User: What surface does this nanobody cover on its target, a DUF1878 domain-containing protein from Bacillota?

Target: MEDKELLERLNFIEFRQRLLFENNSYSRLLFDHNITEKQSNRIYDLLDEYRNRIDNGEDVHHGSFEQSIYEIAPHKQGDYHFAEDVAQINHERGSYEEVFEQLYGDMPKFQNYMSNHKKD

Starting nanobody: QVQLQESGGGLVQPGGSLRLSCAASGFTFEDYVMYWVRQAPEKGLEWVSTINYNGKKKYYKDSVKGRFTVSRDNAKNTLYLQMNSLKPEDAAQYYCATVKYIGGIRYEYRGQGTQVTVSS

Computed backbone of the complex, before any changes:
């Protein structure tokens, strides 16, 4: 095993230990889906991108968001529930709220969630 | 330790051009999304542009789209902003920025900035 490959595996194990220590809904999502630290950082970058585009008045669509999630984490290709969970769990914890609302907030399957988590 | 240093600002007439540079060190530049942000007097910080890790995805605030071009040279750890057709409303302190996520906490890093002044 090359030194670079060993270092990457150690970084992954260390990251997973941090996720277990944090023990919140989002850290559990990342842990359960075997998300690496680099992938996690890229997911946050994607949420920032969507925030900026929404603030810029751009229409955003969940299909493109989901494809971007798959590009970041190829082992989740086609797992739209994982992409939904990324946005929804961040919304629930008060992070990137407008991203979930703009991507998913009008979908029928999220209306019970939206009425229970509306912040005015 | 993340270090960002902007340069290339100055005084230009309306319609003029400037090219800003940002020298980056203390992190693996090619792994991070880079941003240009600006601050005019008595205004908050305003997002201007985003460029992803390999430079293939670029986003712009609507008011600068078509006039500004962001680019990066990962071999030189340098971010660029080509600003054409400058307007008085573009006058601001310009910062390059990046974001790191540590334990789920978002940390922003910005340089000292470079001043762009547009006067008739």
């Amino acid at each position: 095993m090359e030194d670079k490959e060993l270092l990457e595996r150690l970084n992954f194990i260390e990251f997973r230990q941090r996720l277990l220590f944090e023990n919140n809904s989002y850290s559990r999502l990342l842990f359960d889906h075997n998300i690496t630290e680099k992938q996690s950082n890229r997911i946050y970058d994607l949420l920032d991108e969507y925030r900026n585009r929404i603030d810029n008045g751009e229409d955003v669509h969940h299909g493109s968001f989901e494809q971007s999630i798959y590009e970041i984490a190829p082992h989740k290709q086609g797992d739209y529930h994982f992409a939904e969970d990324v946005a929804q769990i961040n919304h629930e914890r008060g992070s990137y709220e407008e991203v979930f609302e703009q991507l998913y907030g009008d979908m029928p399957k999220f209306q019970n969630y939206m009425s229970n988590h509306k912040k005015d | 330790q993340v270090q960002l240093q902007e340069s290339g600002g100055g005084l230009v007439q309306p319609g003029g051009s400037l090219r800003l540079s940002c020298a980056a060190s203390g992190f693996t530049f090619e792994d991070y999304v880079m941003y240009w942000v600006r601050q005019a007097p008595e205004k908050g910080l305003e997002w201007v542009s985003t460029i992803n890790y390999n430079g293939k995805k670029k986003y712009y605030k609507d008011s600068v789209k078509g006039r500004f071009t962001v680019s990066r040279d990962n071999a030189k750890n340098t971010l660029y902003l080509q600003m054409n057709s400058l307007k008085p409303e573009d006058a601001a302190q310009y910062y390059c920025a990046t974001v790191k996520y540590i334990g789920g906490i978002r940390y922003e890093y910005r340089g000292q900035g470079t001043q762009v002044t547009v006067s008739s």

Reply: It covers a mostly helical face, where the target's acidic D45, D48 and E49 lie among K38, N41, R42, Y44, N52, R53 and N56. Numbering runs sequentially along each chain, with no antibody scheme. All structures and binding effects here are computed, not measured.

User: The starting design is the incumbent, the one to beat. What happens with Y to Q at position 53 and R to H at position 106?

Reply: The modelled interaction gets much weaker. In the incumbent, Y53 in CDR2 rests against target R42 and hydrogen-bonds to D45, while R106 in CDR3 forms a salt bridge with target D48. The variant cannot be placed reliably, and this trial does not separate the mutations.

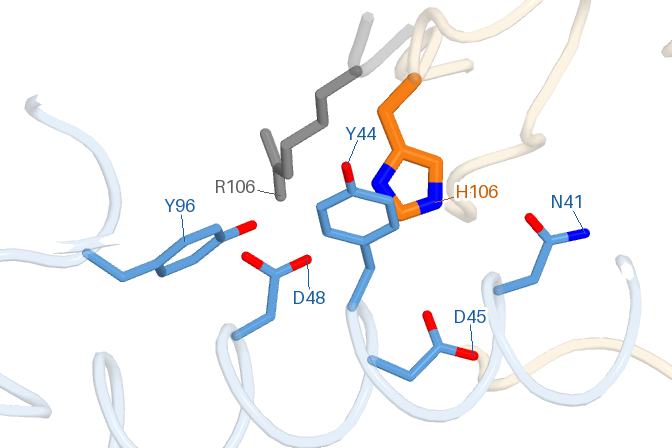
R to H at position 106, overlaid on the earlier pose, with the old side chain gray, the new one orange and target residues, including D48 and Y96, blue. In every panel, a dashed line is a polar contact in that particular model; the text follows the consensus of the predictions, so the two can differ.

User: And Y to V at position 53 alone?

Reply: This is expected to be a much weaker binder, with no dependable pose. Valine is short and has no hydroxyl, so it probably cannot replace tyrosine's contacts with target R42 and D45.

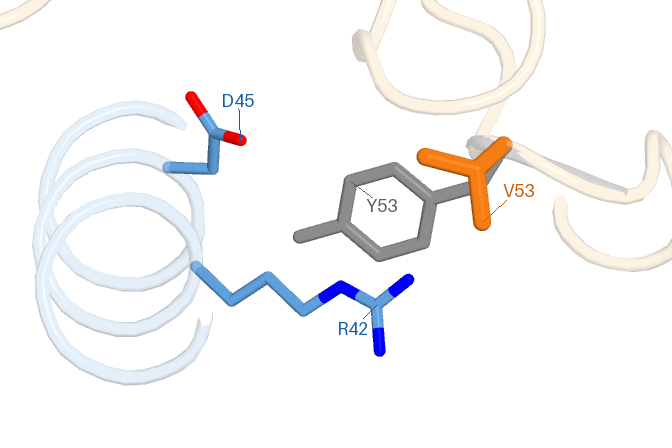
Y to V at position 53, overlaid on the earlier pose beside target R42 and D45.

User: What about V to R at position 33 with Y to R at position 59?

Reply: The modelled interaction weakens. V33 in CDR1 sits against target D45, and Y59 in CDR2 lies along target E49 and R53, hydrogen-bonding to E49. Arginine complements those acids in charge but may not fit; the uncertain pose leaves that open.

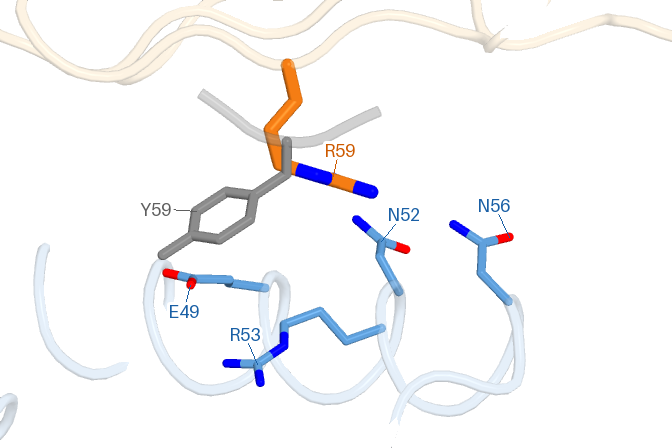
Y to R at position 59, near target E49 and R53.

User: How does K to R at position 57 fare?

Reply: Predicted binding is about the same, so the incumbent stays. Either side chain at this CDR2 position makes a salt bridge with target E71.

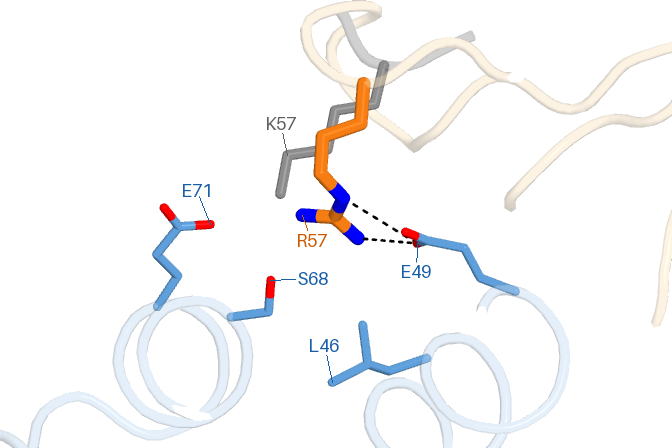
K to R at position 57, near target E49, S68 and E71.

User: What about D to I at position 31 and Y to P at position 59?

Reply: A far weaker binder is expected, and its placement is unclear. Isoleucine cannot keep the salt bridge from D31 in CDR1 to target K38. Proline removes the tyrosine that meets target E49 and R53, and may also distort the backbone.

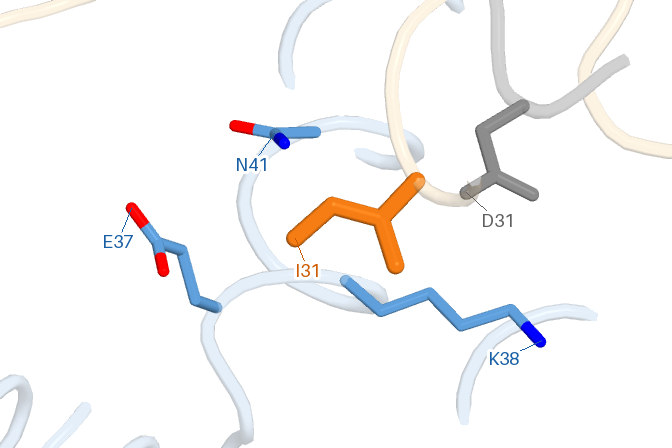
D to I at position 31, near target K38.

User: And G to H at position 103?

Reply: The modelled interaction gets stronger, making this the incumbent. G103 in CDR3 only grazes target E22, whereas histidine lies against target R18 and hydrogen-bonds to it. The gain plausibly comes from adding a polar ring where there is no side chain to lose.

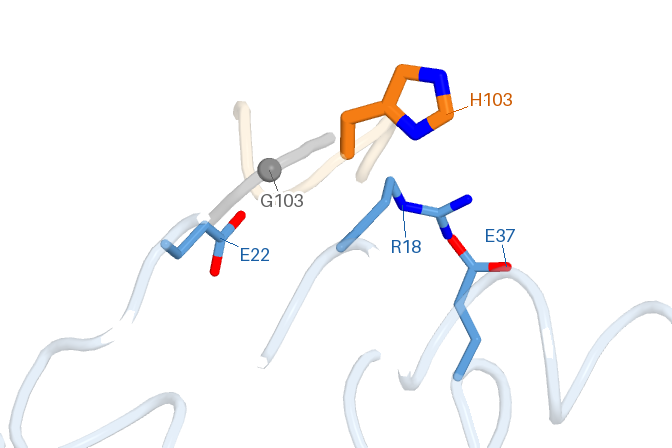
G to H at position 103, near target R18 and E22.

User: What does Y to R at position 101 do?

Reply: It weakens the modelled interaction. Y101 in CDR3 contacts target N41 and Y44 and hydrogen-bonds to D48. Arginine keeps Y44 and forms salt bridges with target D45 and D48, but the N41 contact goes, as does the bridge from binder K65 to target E58. Those losses may outweigh the new charge pairs here.

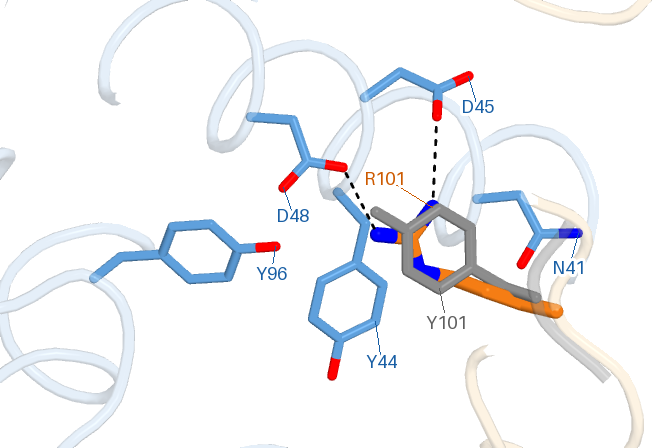
Y to R at position 101, near target Y44, D45 and D48.

User: Suppose a trial combines V to R at position 33, K to T at position 57, V to R at position 99 and H to S at position 103?

Reply: Predicted binding becomes much weaker, without a settled pose. The binder gives up K57, which engages target S68 and E71, and the histidine on target R18. Large arginines also replace V33, against target D45, and CDR3's V99, at the edge of target D48, possibly crowding the interface.

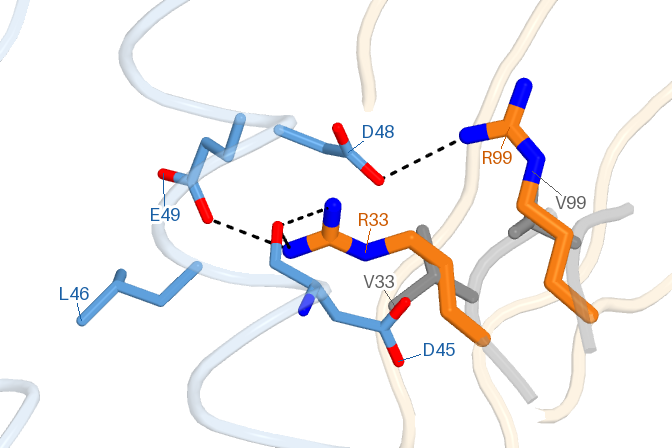
V to R at positions 33 and 99, near target D45, D48 and E49.

User: What about just V to T at position 33?

Reply: The modelled interaction gets far weaker. Threonine trades valine's packing for a hydrogen bond to target D45. Binder K57 switches from target E71 to E49, and binder D31 settles against target K38. Meanwhile, framework W47 loses target N52, and framework Y60 loses its backbone hydrogen bond to target N56. This suggests an unfavorable shift in how this variant sits.

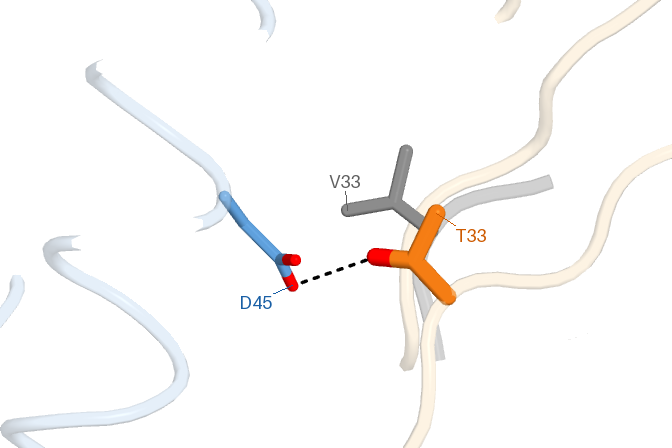
V to T at position 33, beside target D45.

User: How about Y to L at position 53, Y to S at position 59, V to I at position 99 and R to K at position 106?

Reply: That is expected to bind much more weakly, and no reliable pose emerges. Lysine keeps the charge that pairs with target D48, and binder position 99 has little contact to lose. Removing the rings against target R42, E49 and R53 is a likelier cause, though unproven.

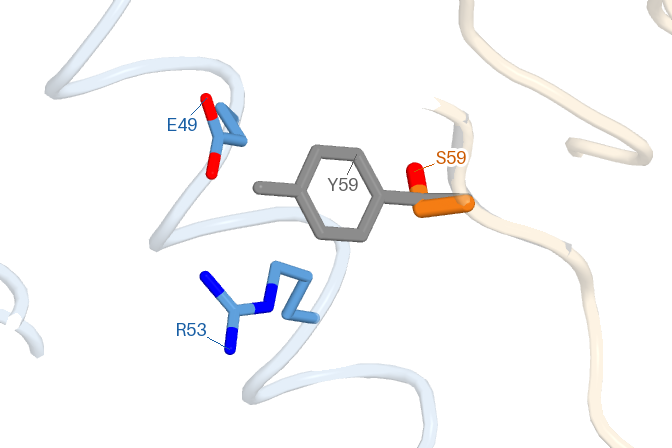
Y to S at position 59, overlaid on the earlier pose beside target E49 and R53.

User: And Y to F at position 53, Y to V at position 59, Y to F at position 101 and R to E at position 106?

Reply: The computed interaction is far weaker, with the binder's position unresolved. The hydroxyls suited to bonding with target E49 and D48 disappear, and glutamate would face D48 with a repelling charge.

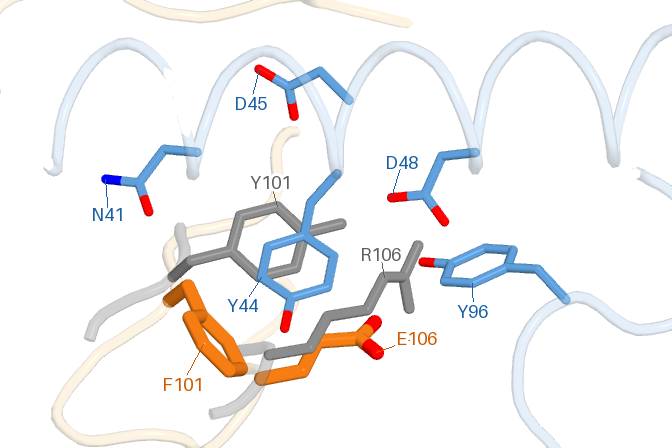
Y to F at position 101 and R to E at position 106, overlaid on the earlier pose near target Y44 and D48.

User: What follows from Y to S at position 35, Y to Q at position 53, H to F at position 103 and R to N at position 106?

Reply: A much weaker binder is predicted. Y35 in CDR1 only brushes target D48 and N52, but the other mutations replace the partners of target R42, R18 and D48 all at once. There is no trustworthy pose to show which loss matters.

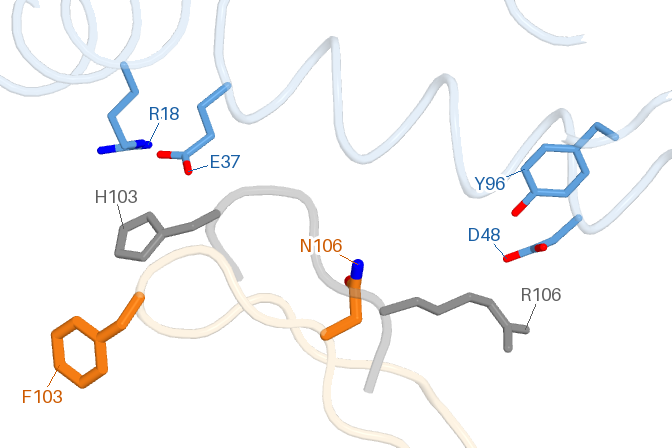
R to N at position 106 and H to F at position 103, overlaid on the earlier pose near target D48 and R18.

User: What about K to R at position 57, K to I at position 58, Y to A at position 59 and Y to R at position 101?

Reply: The modelled interaction strengthens, and all four mutations enter the incumbent. R57 pairs with target E49 in place of lysine's S68 and E71 contacts. A59 touches target R53 but gives up E49, and position 58 in CDR2 makes no steady contact either way. R101 bridges to target D45 and D48 while keeping both N41 and Y44, although binder Y60 loses its bond to target N56. Neither arginine helps alone, so the gain seems to depend on the accompanying mutations.

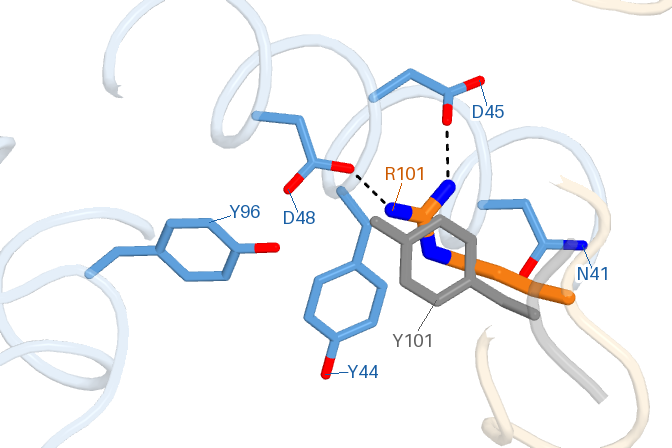
Y to R at position 101, near target N41, Y44, D45 and D48.

User: And R to D at position 57 with R to N at position 101?

Reply: This variant is expected to be far weaker as a binder, and its pose is uncertain. It removes the positive partners of target E49, D45 and D48 and adds a negative charge, which this acidic patch probably repels.

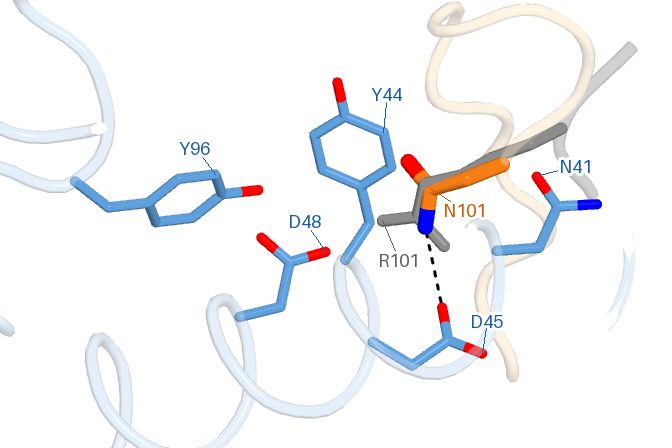
R to N at position 101, near target D45 and D48.

User: How do V to T at position 33 and Y to N at position 35 fare together?

Reply: The modelled interaction gets stronger, and the incumbent takes both. T33 now hydrogen-bonds to target D45 while also keeping the packing, and N35 only skims target N52. Binder W47 gains contact with target R53, binder A59 with target E49, and binder R101 bonds to the backbone of target N41. Since threonine alone hurts in the earlier design, the smaller residue at 35 or the intervening mutations may let it fit.

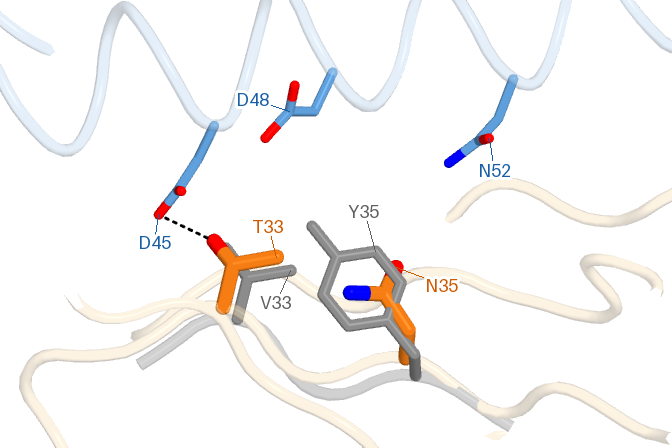
V to T at position 33 and Y to N at position 35, near target D45, D48 and N52.

User: What about T to N at position 33, R to L at position 57, R to L at position 101 and H to Q at position 103?

Reply: Predicted binding is much weaker, with no clear placement. Leucines cannot form the arginines' salt bridges with target E49, D45 and D48. Altering the threonine on target D45 and the histidine on target R18 may add to the cost.

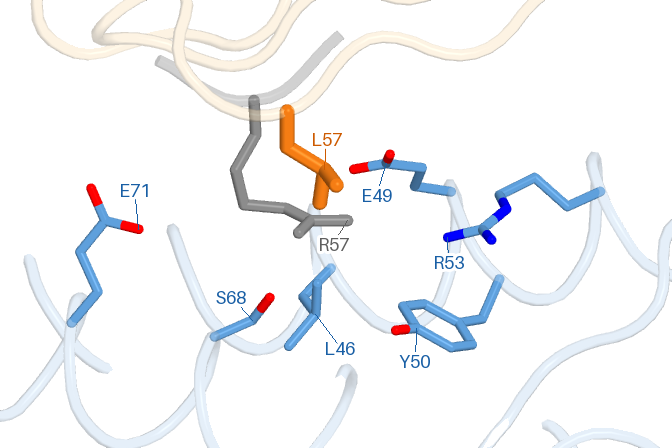
R to L at position 57, near target L46, E49 and S68.

User: And A to Y at position 59 with R to Y at position 101?

Reply: The modelled interaction gets far weaker. The tyrosines recover their hydrogen bonds to target E49 and D48, but R101's salt bridges go. Binder R57 gains target E71 and escapes the like charge of target R53, yet loses its hydrogen bond to target S68, while binder W47 loses target R53. These mixed changes do not fully explain so large a drop.

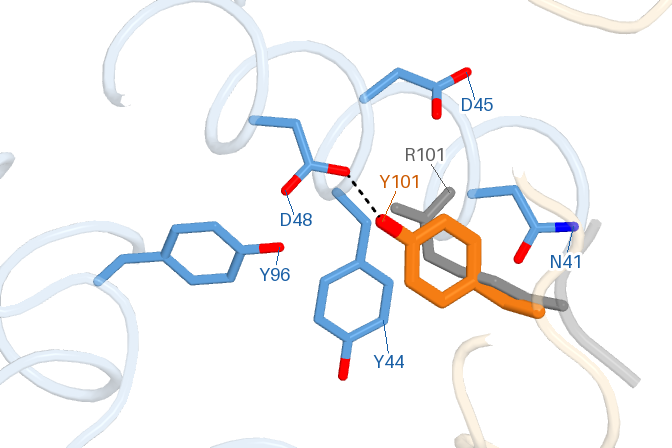
R to Y at position 101, near target Y44, D45 and D48.

User: Which design is best overall?

Reply: It is the incumbent carrying T33, N35, R57, I58, A59, R101 and H103. It is expected to be a far stronger binder than the start, and its interface is predicted with confidence.

Final sequence: QVQLQESGGGLVQPGGSLRLSCAASGFTFEDYTMNWVRQAPEKGLEWVSTINYNGKRIAYKDSVKGRFTVSRDNAKNTLYLQMNSLKPEDAAQYYCATVKRIHGIRYEYRGQGTQVTVSS

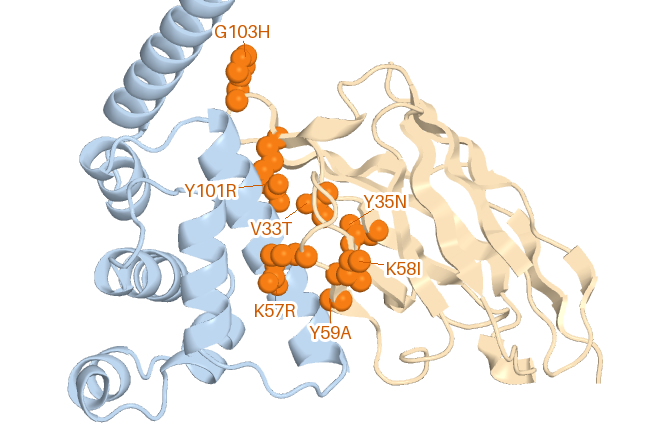
The whole final complex, with the target pale blue, the binder pale orange and side chains that differ from the start as orange spheres.

User: What does this target want from a binder?

Reply: The predictions favor well-placed positive charges over its acidic patch: binder R57 on target E49, R101 on target D45 and D48, and R106 on target D48. Small residues accompany them, with T33 bonding to target D45 and A59 against target E49 and R53. The new residues at 33, 57, 59 and 101 show a benefit only in combinations, and position 106 is never varied alone.

Around that core, the predictions favor tyrosine at 53 against target R42 and histidine at 103 against target R18, each supported by a single mutation. Binder D31 pairs with target K38 and R42, while framework W47, K61 and K65 cover the target from N52 to E58.

They disfavor replacing binder Y53, stripping or reversing the positive charges facing the acids, and adding arginine for charge alone, as at position 33. Above all, they favor judging each side chain alongside its neighbors, because the same mutation can appear in both a weaker and a stronger modelled binder.